User: The target is a nuclear transport factor 2 family protein from Inhella: MKLWQVALFVALTCALGLAQAGSATPRQAMQAYLADELSGARLDSERWRRFLADRVMAGEGYDESGWDAVDLVTAAHVGPMTCRDARHCTAEVRFVLAPVQVAAAAPEGGAPNARVGEIREGYVLMRAADGWRVAAWPHADPLPRPRVTPKAWQR

The starting antibody Fv is: VH: EVHLQQSGPELVKPGASVKMSCKTSGYISDYKVMHWMKQSHGKSLEWIGGIVPGLGVATYNQKFKVRATLTVGRSSSTAYMDLRSLTSEDSAVYYCVRFGYSGKYIDYVWGAGTTVTVSS VL: DIVLTQSPGSLTVSLGQRATISCRASESLLSGGYNFLHWYQQKPGQSPKLLIYRASNLAFGIPARFNGSGSGTDFALTINPVEADDVATYFCQQTLRKVRTFGGGTKLEIK

A model of the two together, with the target as the first chain:
């Protein structure tokens, strides 16, 4: 096997390996979860079952949590991934609230929300046989209420 | 302060449809779920479904899924419920309900209800 | 669906006495340190009015004589002292799951 064929084969297998290992690292799973959620996957009946299957550890068996509102956000920042072992990681995600929601949601009376305009949420990532997912029922709290970008909710 | 104004009472025959409305005051209707509840006379409440006004996306209790349709006006200030193929068991008061604030407290804001009477 | 069982179905008390209403859930309502159970008062001909949210938090403008307690599957609403204005039906509600469910109600009467 010639050196350029080895280099091409290695480059192809690395690219295919990354695509096939695209069952994701825990950070990639967190980012994929957020990309789907922020685009409104949890609010679309056709996307909902696929969202559970692909992103959530409980899968299609998840009994949807009750929610009374949708959060409008402009950004989601995944913090450091802290792993206890090969199957269990945690990360904090910082959501930046849309300006219209900050103005609308500001409570009077001096609530202790010193970081107005942000929500911080802790997520648990767990490894299944086919890759990493966000953990939910039965080992974690119900999923947080849906968070979407302003463009997604205008549809 | 949020207020919910529901449409007036309906007297209809079996097999008919009814469309009731819930107009909200205020600026927060686009992202707060408008819930709909049914209360038969002398009984408890049942959750019918909810809609996010800004998205027009509705979720339903499976019990009501085939006969109830939740929609919103494009102005996003009025939610609607269309209830089809009415029977005497649909005679009830129907409430719209939305999550709201009262200063620093969390509250659910209820409409006054729409009474539907299905008579043969 | 989560079943909420209220007891008693009706309750008659004298003015100034304590009234206690029980609500039991078919599964735990505790999640993330919060109990997703709420209490409502409904007077005849009126819509329900929120009394207590998340098991123990007094809603705006509700007198301190209303008190919510319990966690997990067992909850109680206590009214002490009972006043004439408290003649109503009381409901518990859970919002832990998408399908919200209500208890069967407890009718409070004054002797």
């Amino acid at each position: 096997m010639k050196l350029w064929q080895v280099a091409l084969f290695v480059a192809l297998t690395c690219a295919l390996g990354l695509a096939q290992a695209g069952s994701a690292t825990p950070r990639q799973a967190m980012q994929a979860y957020l990309a789907d959620e922020l685009s409104g996957a949890r609010l679309d009946s056709e996307r909902w079952r696929r969202f559970l299957a692909d992103r959530v550890m409980a899968g299609e068996g998840y009994d949807e949590s009750g929610w009374d509102a949708v959060d409008l956000v402009t950004a989601a920042h995944v913090g450091p991934m802290t792993c206890r072992d090969a199957r269990h990681c945690t990360a904090e995600v910082r959501f930046v609230l849309a300006p219209v929601q900050v103005a609308a949601a500001a409570p009077e009376g001096g609530a202790p929300n010193a970081r107005v305009g942000e929500i911080r949420e802790g997520y648990v990532l767990m490894r299944a046989a086919d890759g990493w997912r966000v953990a939910a029922w039965p080992h974690a709290d119900p999923l947080p209420r849906p968070r979407v970008t302003p463009k997604a909710w205008q549809r | 302060e949020v207020h919910l104004q529901q449409s007036g009472p309906e007297l209809v025959k079996p097999g008919a449809s009814v469309k009731m409305s819930c107009k909200t005051s205020g600026y927060i209707s686009d992202y707060k779920v408008m819930h709909w509840m049914k209360q038969s006379h002398g009984k408890s409440l049942e959750w019918i479904g909810g809609i996010v006004p800004g998205l027009g996306v509705a979720t339903y209790n499976q019990k009501f899924k085939v006969r109830a349709t939740l929609t919103v006006g494009r102005s996003s200030s009025t939610a609607y419920m269309d209830l089809r193929s009415l029977t005497s068991e649909d005679s009830a008061v129907y409430y719209c309900v939305r999550f709201g604030y009262s200063g620093k407290y969390i509250d659910y804001v209820w409409g006054a209800g729409t009474t539907v009477t299905v008579s043969s | 669906d989560i079943v909420l069982t209220q007891s008693p179905g009706s309750l008659t008390v004298s003015l100034g006495q304590r009234a206690t209403i029980s609500c039991r859930a078919s599964e735990s309502l505790l999640s993330g340190g919060y109990n997703f159970l709420h209490w409502y008062q409904q007077k005849p001909g009126q819509s329900p009015k929120l009394l207590i949210y998340r098991a123990s938090n007094l809603a705006f403008g509700i007198p301190a004589r209303f008190n919510g307690s319990g966690s997990g599957t067992d909850f109680a609403l206590t009214i002490n002292p009972v006043e004439a204005d408290d003649v109503a039906t009381y409901f518990c509600q859970q919002t832990l799951r998408k399908v919200r469910t209500f208890g069967g109600g407890t009718k409070l009467e004054i002797k």

Where do they meet?

Expert: Mainly along the target's D63–V70 loop. H: and L: mark the antibody's heavy and light chains, each numbered sequentially; unprefixed residues are the target's. The heavy chain surrounds W67 and D68, while CDR-L3 follows the stretch from D63 to D68. All structures and outcomes here are computed predictions, untested by experiment.

User: The first step is H:V52P/H:L55Y/L:R100A. H:V52 rests against W67 and V70, and H:L55 against L43 and W153. L:R100 hydrogen-bonds to W67's backbone and forms a salt bridge with D68. Is this predicted to mature affinity?

Expert: No, predicted affinity erodes sharply, so the start remains the incumbent. No reliable pose emerges. Losing arginine's hold on the loop is a plausible cause, though the other swaps may contribute.

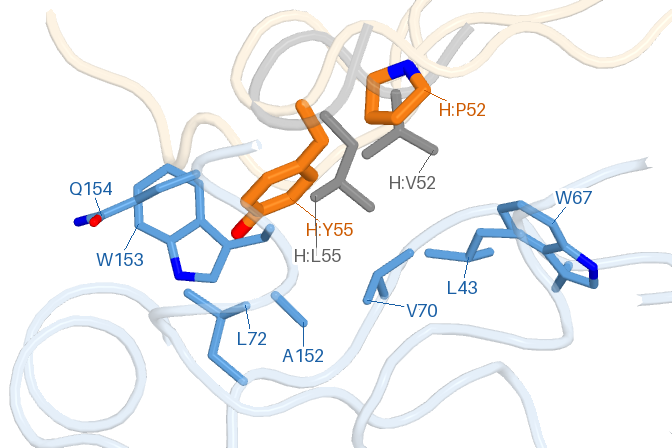
H:L55Y/H:V52P overlaid on the earlier pose near L43, W67, V70 and W153, with old side chains gray, new ones orange and target residues blue. Here and below, any dashes link polar atoms that lie close in one sampled model; only those that persist from model to model count as bonds in the text.

User: H:K32 grazes D68 and A69, L:F36 has no stable contact, and L:K98 meets E64 through packing, a backbone hydrogen bond and a salt bridge. With H:K32H/L:F36Y/L:K98Y, would modelled binding strengthen?

Expert: Yes, it is predicted to strengthen, and this becomes the incumbent. H:H32 settles against A69, L:Y36 stays unengaged, and L:Y98 keeps the packing and backbone bond to E64. The E64 salt bridge goes, as do those from L:R97 to D63 and L:R100 to D68, suggesting these charge pairs are dispensable. No single swap can be credited.

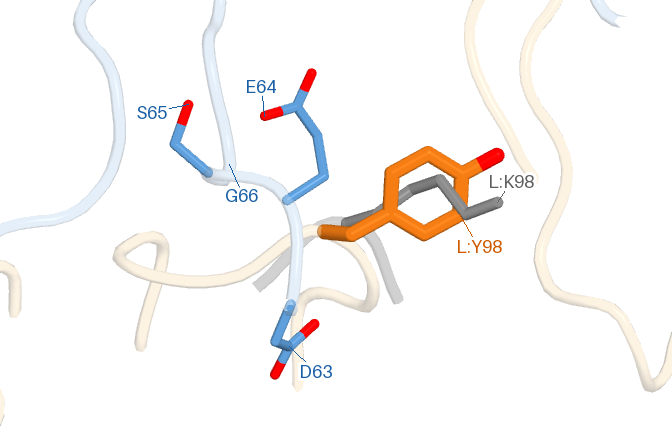
L:K98Y beside D63, E64, S65 and G66.

User: L:Y34 lacks a steady partner, while L:R100 lies against G66 and bonds to W67's backbone. What is the predicted consequence of L:Y34H/L:R100G?

Expert: Computed binding becomes much weaker, and the antibody cannot be placed confidently. Glycine removes the side chain that reaches the target's backbone and may also loosen CDR-L3.

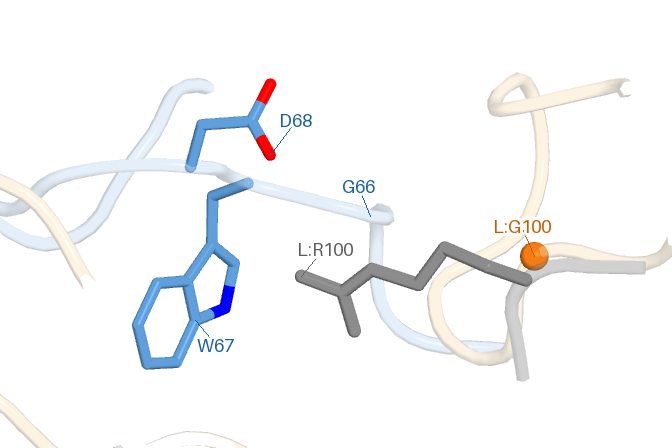
L:R100G overlaid on the earlier pose near G66, W67 and D68.

User: L:S31 brushes D141 and P142, L:R97 touches D63 and bonds to its backbone, and L:R100 holds G66 and W67. Would L:S31T/L:R97K/L:R100V be expected to mature affinity?

Expert: No, expected affinity falls steeply, with no trustworthy pose. One likely problem is that valine has neither arginine's reach nor its side-chain hydrogen-bond donors.

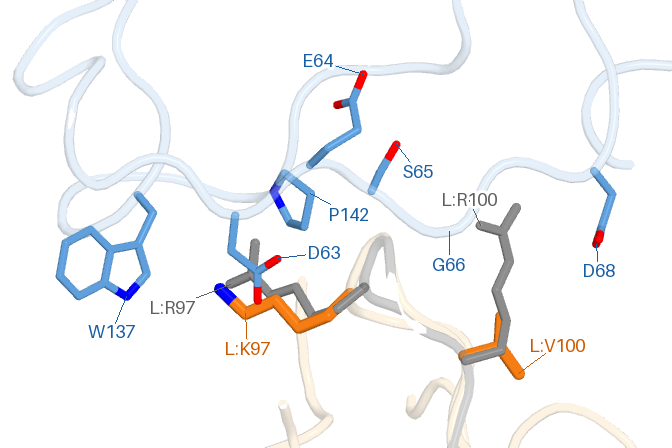
L:R97K/L:R100V overlaid on the earlier pose near D63, G66 and D68.

User: H:H32 contacts A69, H:F99 contacts D68, and L:Y98 lies along E64. Would H:H32S/H:F99P/L:Y98K strengthen predicted binding?

Expert: No, predicted binding stays about the same, and the incumbent stands. In a shifted pose, H:S32 only skims D68 and A69, while H:P99 still meets D68. Salt bridges return from L:K98 to E64 and L:R100 to D68; they may add little, or be offset by lost packing.

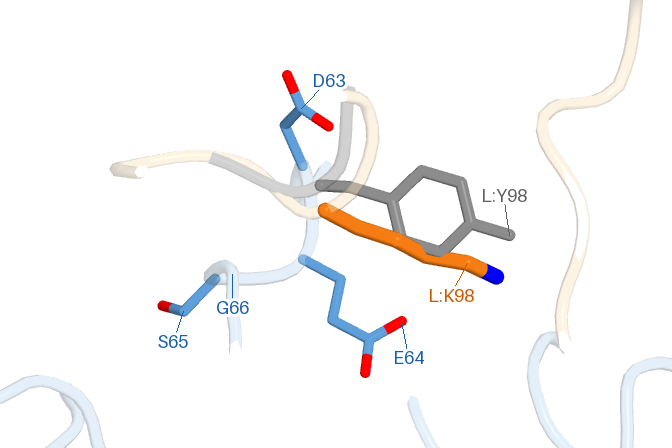
L:Y98K beside D63, E64, S65 and G66.

User: H:V33 nestles against W67 and D68, sharing a backbone hydrogen bond with D68, which H:F99 also touches. What does H:V33G/H:F99Y do to modelled binding?

Expert: It becomes far weaker in the model. H:G33 keeps the backbone bond but loses the packing, and H:Y99 still touches D68. The pose shifts, and H:H35 loses its hydrogen bond to D68. Valine's bulk may help seat the loop, although the added tyrosine hydroxyl could also disturb it.

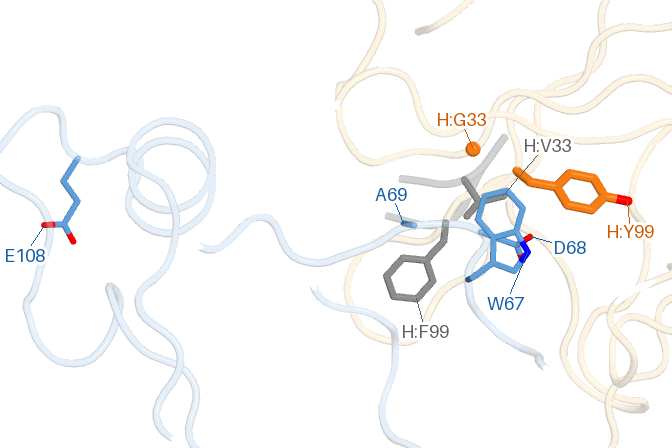
H:V33G/H:F99Y near W67, D68, A69 and E108.

User: H:V33I/H:Y101R/H:Y108F changes that same valine. H:Y101 leans on P107 and bonds to A111's backbone, while H:Y108 touches and hydrogen-bonds to D68. Does computed affinity mature?

Expert: No, computed affinity drops heavily. The pose moves; H:I33 retains valine's contacts, but neither H:R101 nor H:F108 engages steadily. Removing the hydroxyl that bonds to D68 is a reasonable suspect, though it is not isolated here.

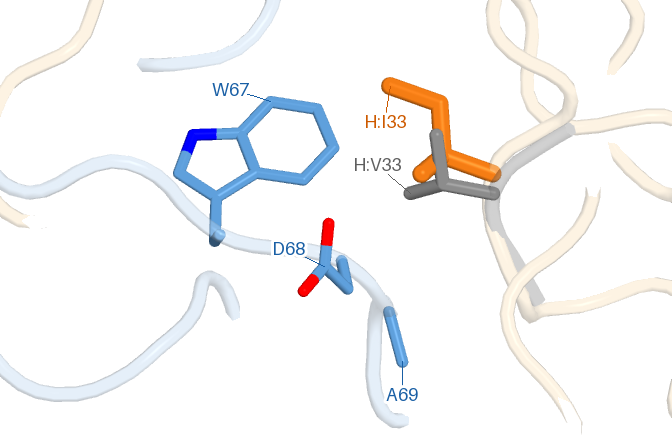
H:V33I beside W67, D68 and A69.

User: Neither H:G100 nor H:Y105, both in CDR-H3, makes a lasting target contact. If the antibody carried H:G100L/H:Y105S, would predicted binding get stronger?

Expert: Yes, it is predicted to get stronger, and both swaps join the incumbent. Neither new residue holds the target, while H:Y31 moves its packing from V70 to L72. The contacts do not explain the gain; a change in CDR-H3's shape or flexibility is possible.

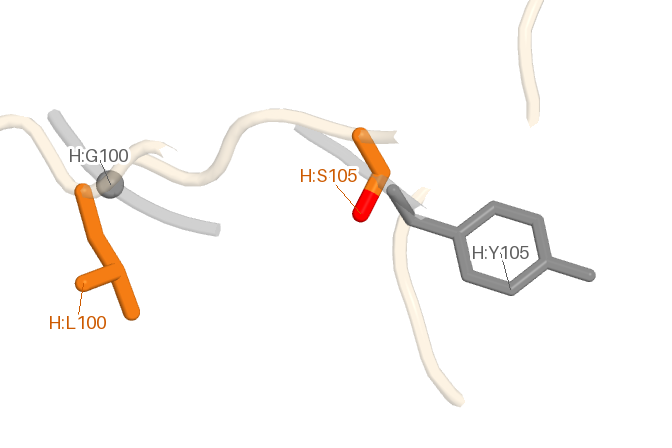
H:G100L/H:Y105S, with no target residue near enough to draw.

User: H:Y31 now rests on L72 and shares a backbone bond with V70, while H:H32 only grazes D68 and A69. What effect is expected from H:Y31L/H:H32Y?

Expert: Essentially none; expected binding is level, so the incumbent stays. H:L31 keeps both contacts and adds W153. H:Y32 presses on A69 and bonds to A104's backbone. Leucine seems an adequate hydrophobic substitute, but the extra contacts bring no evident gain.

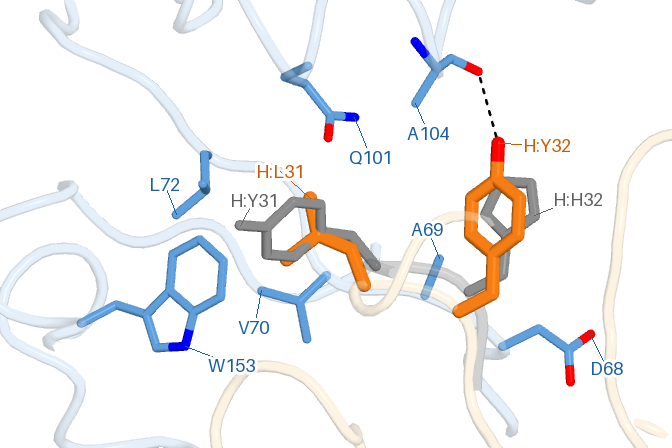
H:Y31L/H:H32Y among A69, V70, L72, A104 and W153.

User: H:T59 sits against W67, and L:R100 bonds to the backbones of G66 and W67. Would H:T59F/L:R100A count as affinity-maturing in the model?

Expert: No, modelled affinity erodes severely, leaving no dependable pose. Phenylalanine might crowd W67, but losing L:R100 is the feature shared with the earlier variants that cannot be placed.

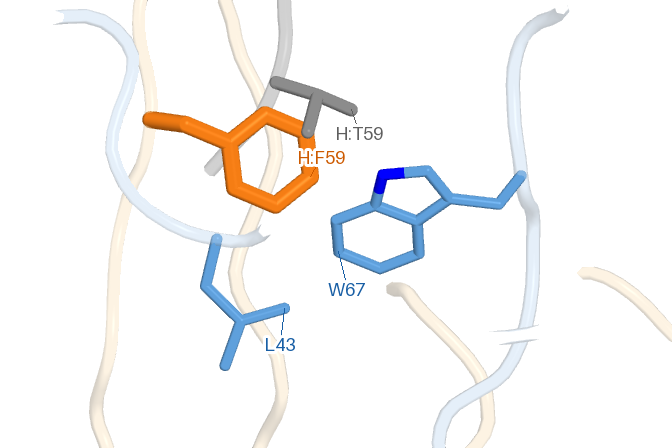
H:T59F near L43 and W67.

User: H:V52 touches W67, H:S102 has no regular partner, and L:L96 meets P142 and shares a backbone bond with G66. Would H:V52L/H:S102D/L:L96D tighten predicted binding?

Expert: No, it is predicted to weaken instead. H:L52 reaches both W67 and V70, but L:D96 loses leucine's contacts and merely skims E64–G66. L:R97's bond to D63 also goes. Aspartate probably suits this acidic neighborhood poorly and cannot replace the nonpolar contact with P142.

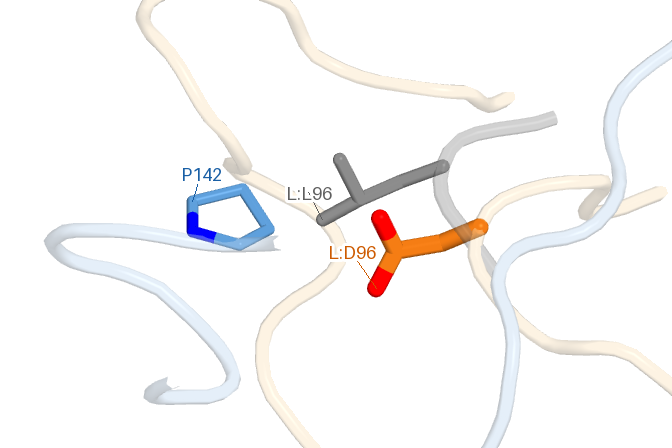
L:L96D beside P142.

User: H:S29 lightly touches A104, and L:T95 brushes G66. How does H:S29Y/L:T95I affect computed binding?

Expert: Computed binding becomes weaker. H:Y29 hydrogen-bonds to Q101 and lies against it and A104, and L:I95 gains a backbone bond with G66. However, L:R97 lets go of D63. The bulkier residues may strain the fit, but the contacts give no clear explanation.

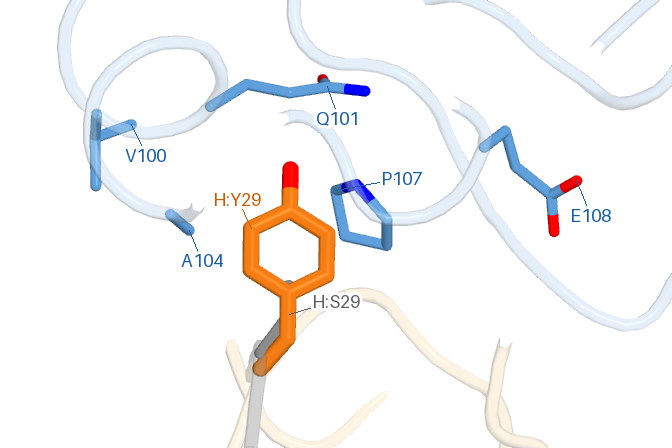
H:S29Y near Q101, A104 and P107.

User: H:Y31 engages V70 and L72, whereas H:G103 has no persistent contact. Is H:Y31F/H:G103A predicted to mature affinity?

Expert: No, predicted affinity stays about flat, and the incumbent holds. H:F31 preserves tyrosine's contacts, suggesting the hydroxyl is unnecessary, and H:A103 remains unengaged. L:R97 releases D63 here too, so that loss alone probably does not explain the previous step.

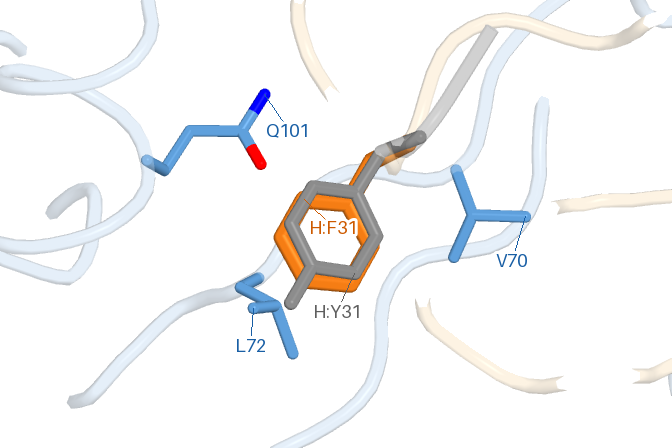
H:Y31F near V70, L72 and Q101.

User: L:R97 bonds to D63's backbone, and L:R100 to those of G66 and W67. With L:R97I/L:R100L, would modelled binding improve?

Expert: No, modelled binding weakens greatly, with no convincing pose. Neither new side chain can donate a hydrogen bond. Since the D63 contact appears expendable, L:R100 is the likelier critical loss.

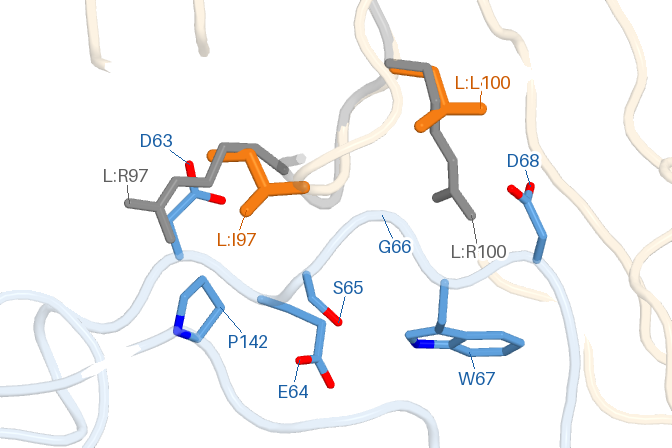
L:R97I/L:R100L overlaid on the earlier pose near D63, G66 and W67.

User: H:H32 skims D68 and A69, and H:Y101 has no steady contact in this incumbent. What consequence is predicted for H:H32Q/H:Y101T?

Expert: Predicted binding is roughly unchanged, so neither swap is kept. H:Q32 skims the same residues and H:T101 just reaches P107. Both positions appear peripheral in this design.

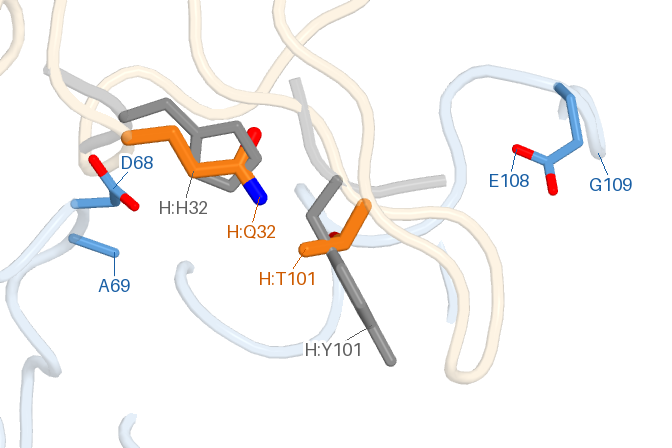
H:H32Q/H:Y101T near D68, A69, E108 and G109.

User: Which design comes out best, and what does this target want?

Expert: The best carries H:K32H/H:G100L/H:Y105S/L:F36Y/L:K98Y. It is predicted to bind far better than the start, with a confidently modelled interface.

Its sequence is: VH: EVHLQQSGPELVKPGASVKMSCKTSGYISDYHVMHWMKQSHGKSLEWIGGIVPGLGVATYNQKFKVRATLTVGRSSSTAYMDLRSLTSEDSAVYYCVRFLYSGKSIDYVWGAGTTVTVSS VL: DIVLTQSPGSLTVSLGQRATISCRASESLLSGGYNYLHWYQQKPGQSPKLLIYRASNLAFGIPARFNGSGSGTDFALTINPVEADDVATYFCQQTLRYVRTFGGGTKLEIK

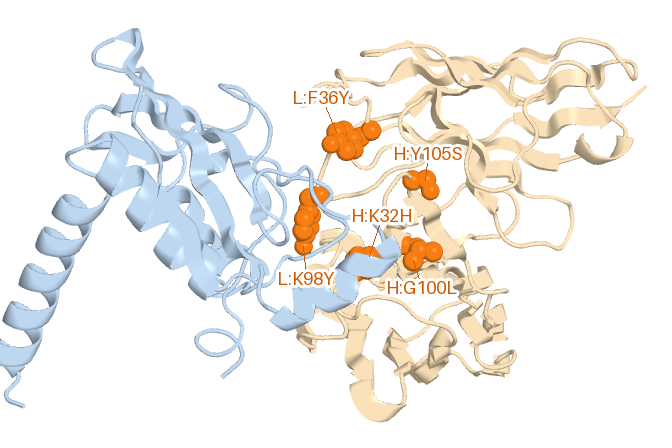
The whole final complex, with the target pale blue, the antibody pale orange and side chains differing from the start as orange spheres.

The predictions favor gripping the target loop's backbone while enclosing W67 and D68. Because swaps always come in groups, individual roles remain inferences. The strongest case is for L:R100, whose long side chain donates hydrogen bonds to the G66 and W67 backbones: every variant replacing it fares far worse. Nearby, nonpolar L:L96 covers P142 and bonds to G66 through its backbone, while L:Y98 lies along E64.

In the heavy chain, they favor compact H:V33 against W67 and D68, with H:H35 and H:Y108 as hydrogen-bond partners for D68. H:V52 and H:T59 flank W67, H:F99 rests on D68, and hydrophobic H:L55 and H:V57 cover V70 and L43. H:Y31 bonds to V70's backbone and appears to tolerate leucine or phenylalanine against L72.

They argue against replacing L:R100, stripping H:V33's side chain or H:Y108's hydroxyl, or putting an acid at L:L96. Although the loop is acidic, extra salt bridges bring no clear predicted benefit, while CDR-H3 positions without direct contacts can still improve predicted binding.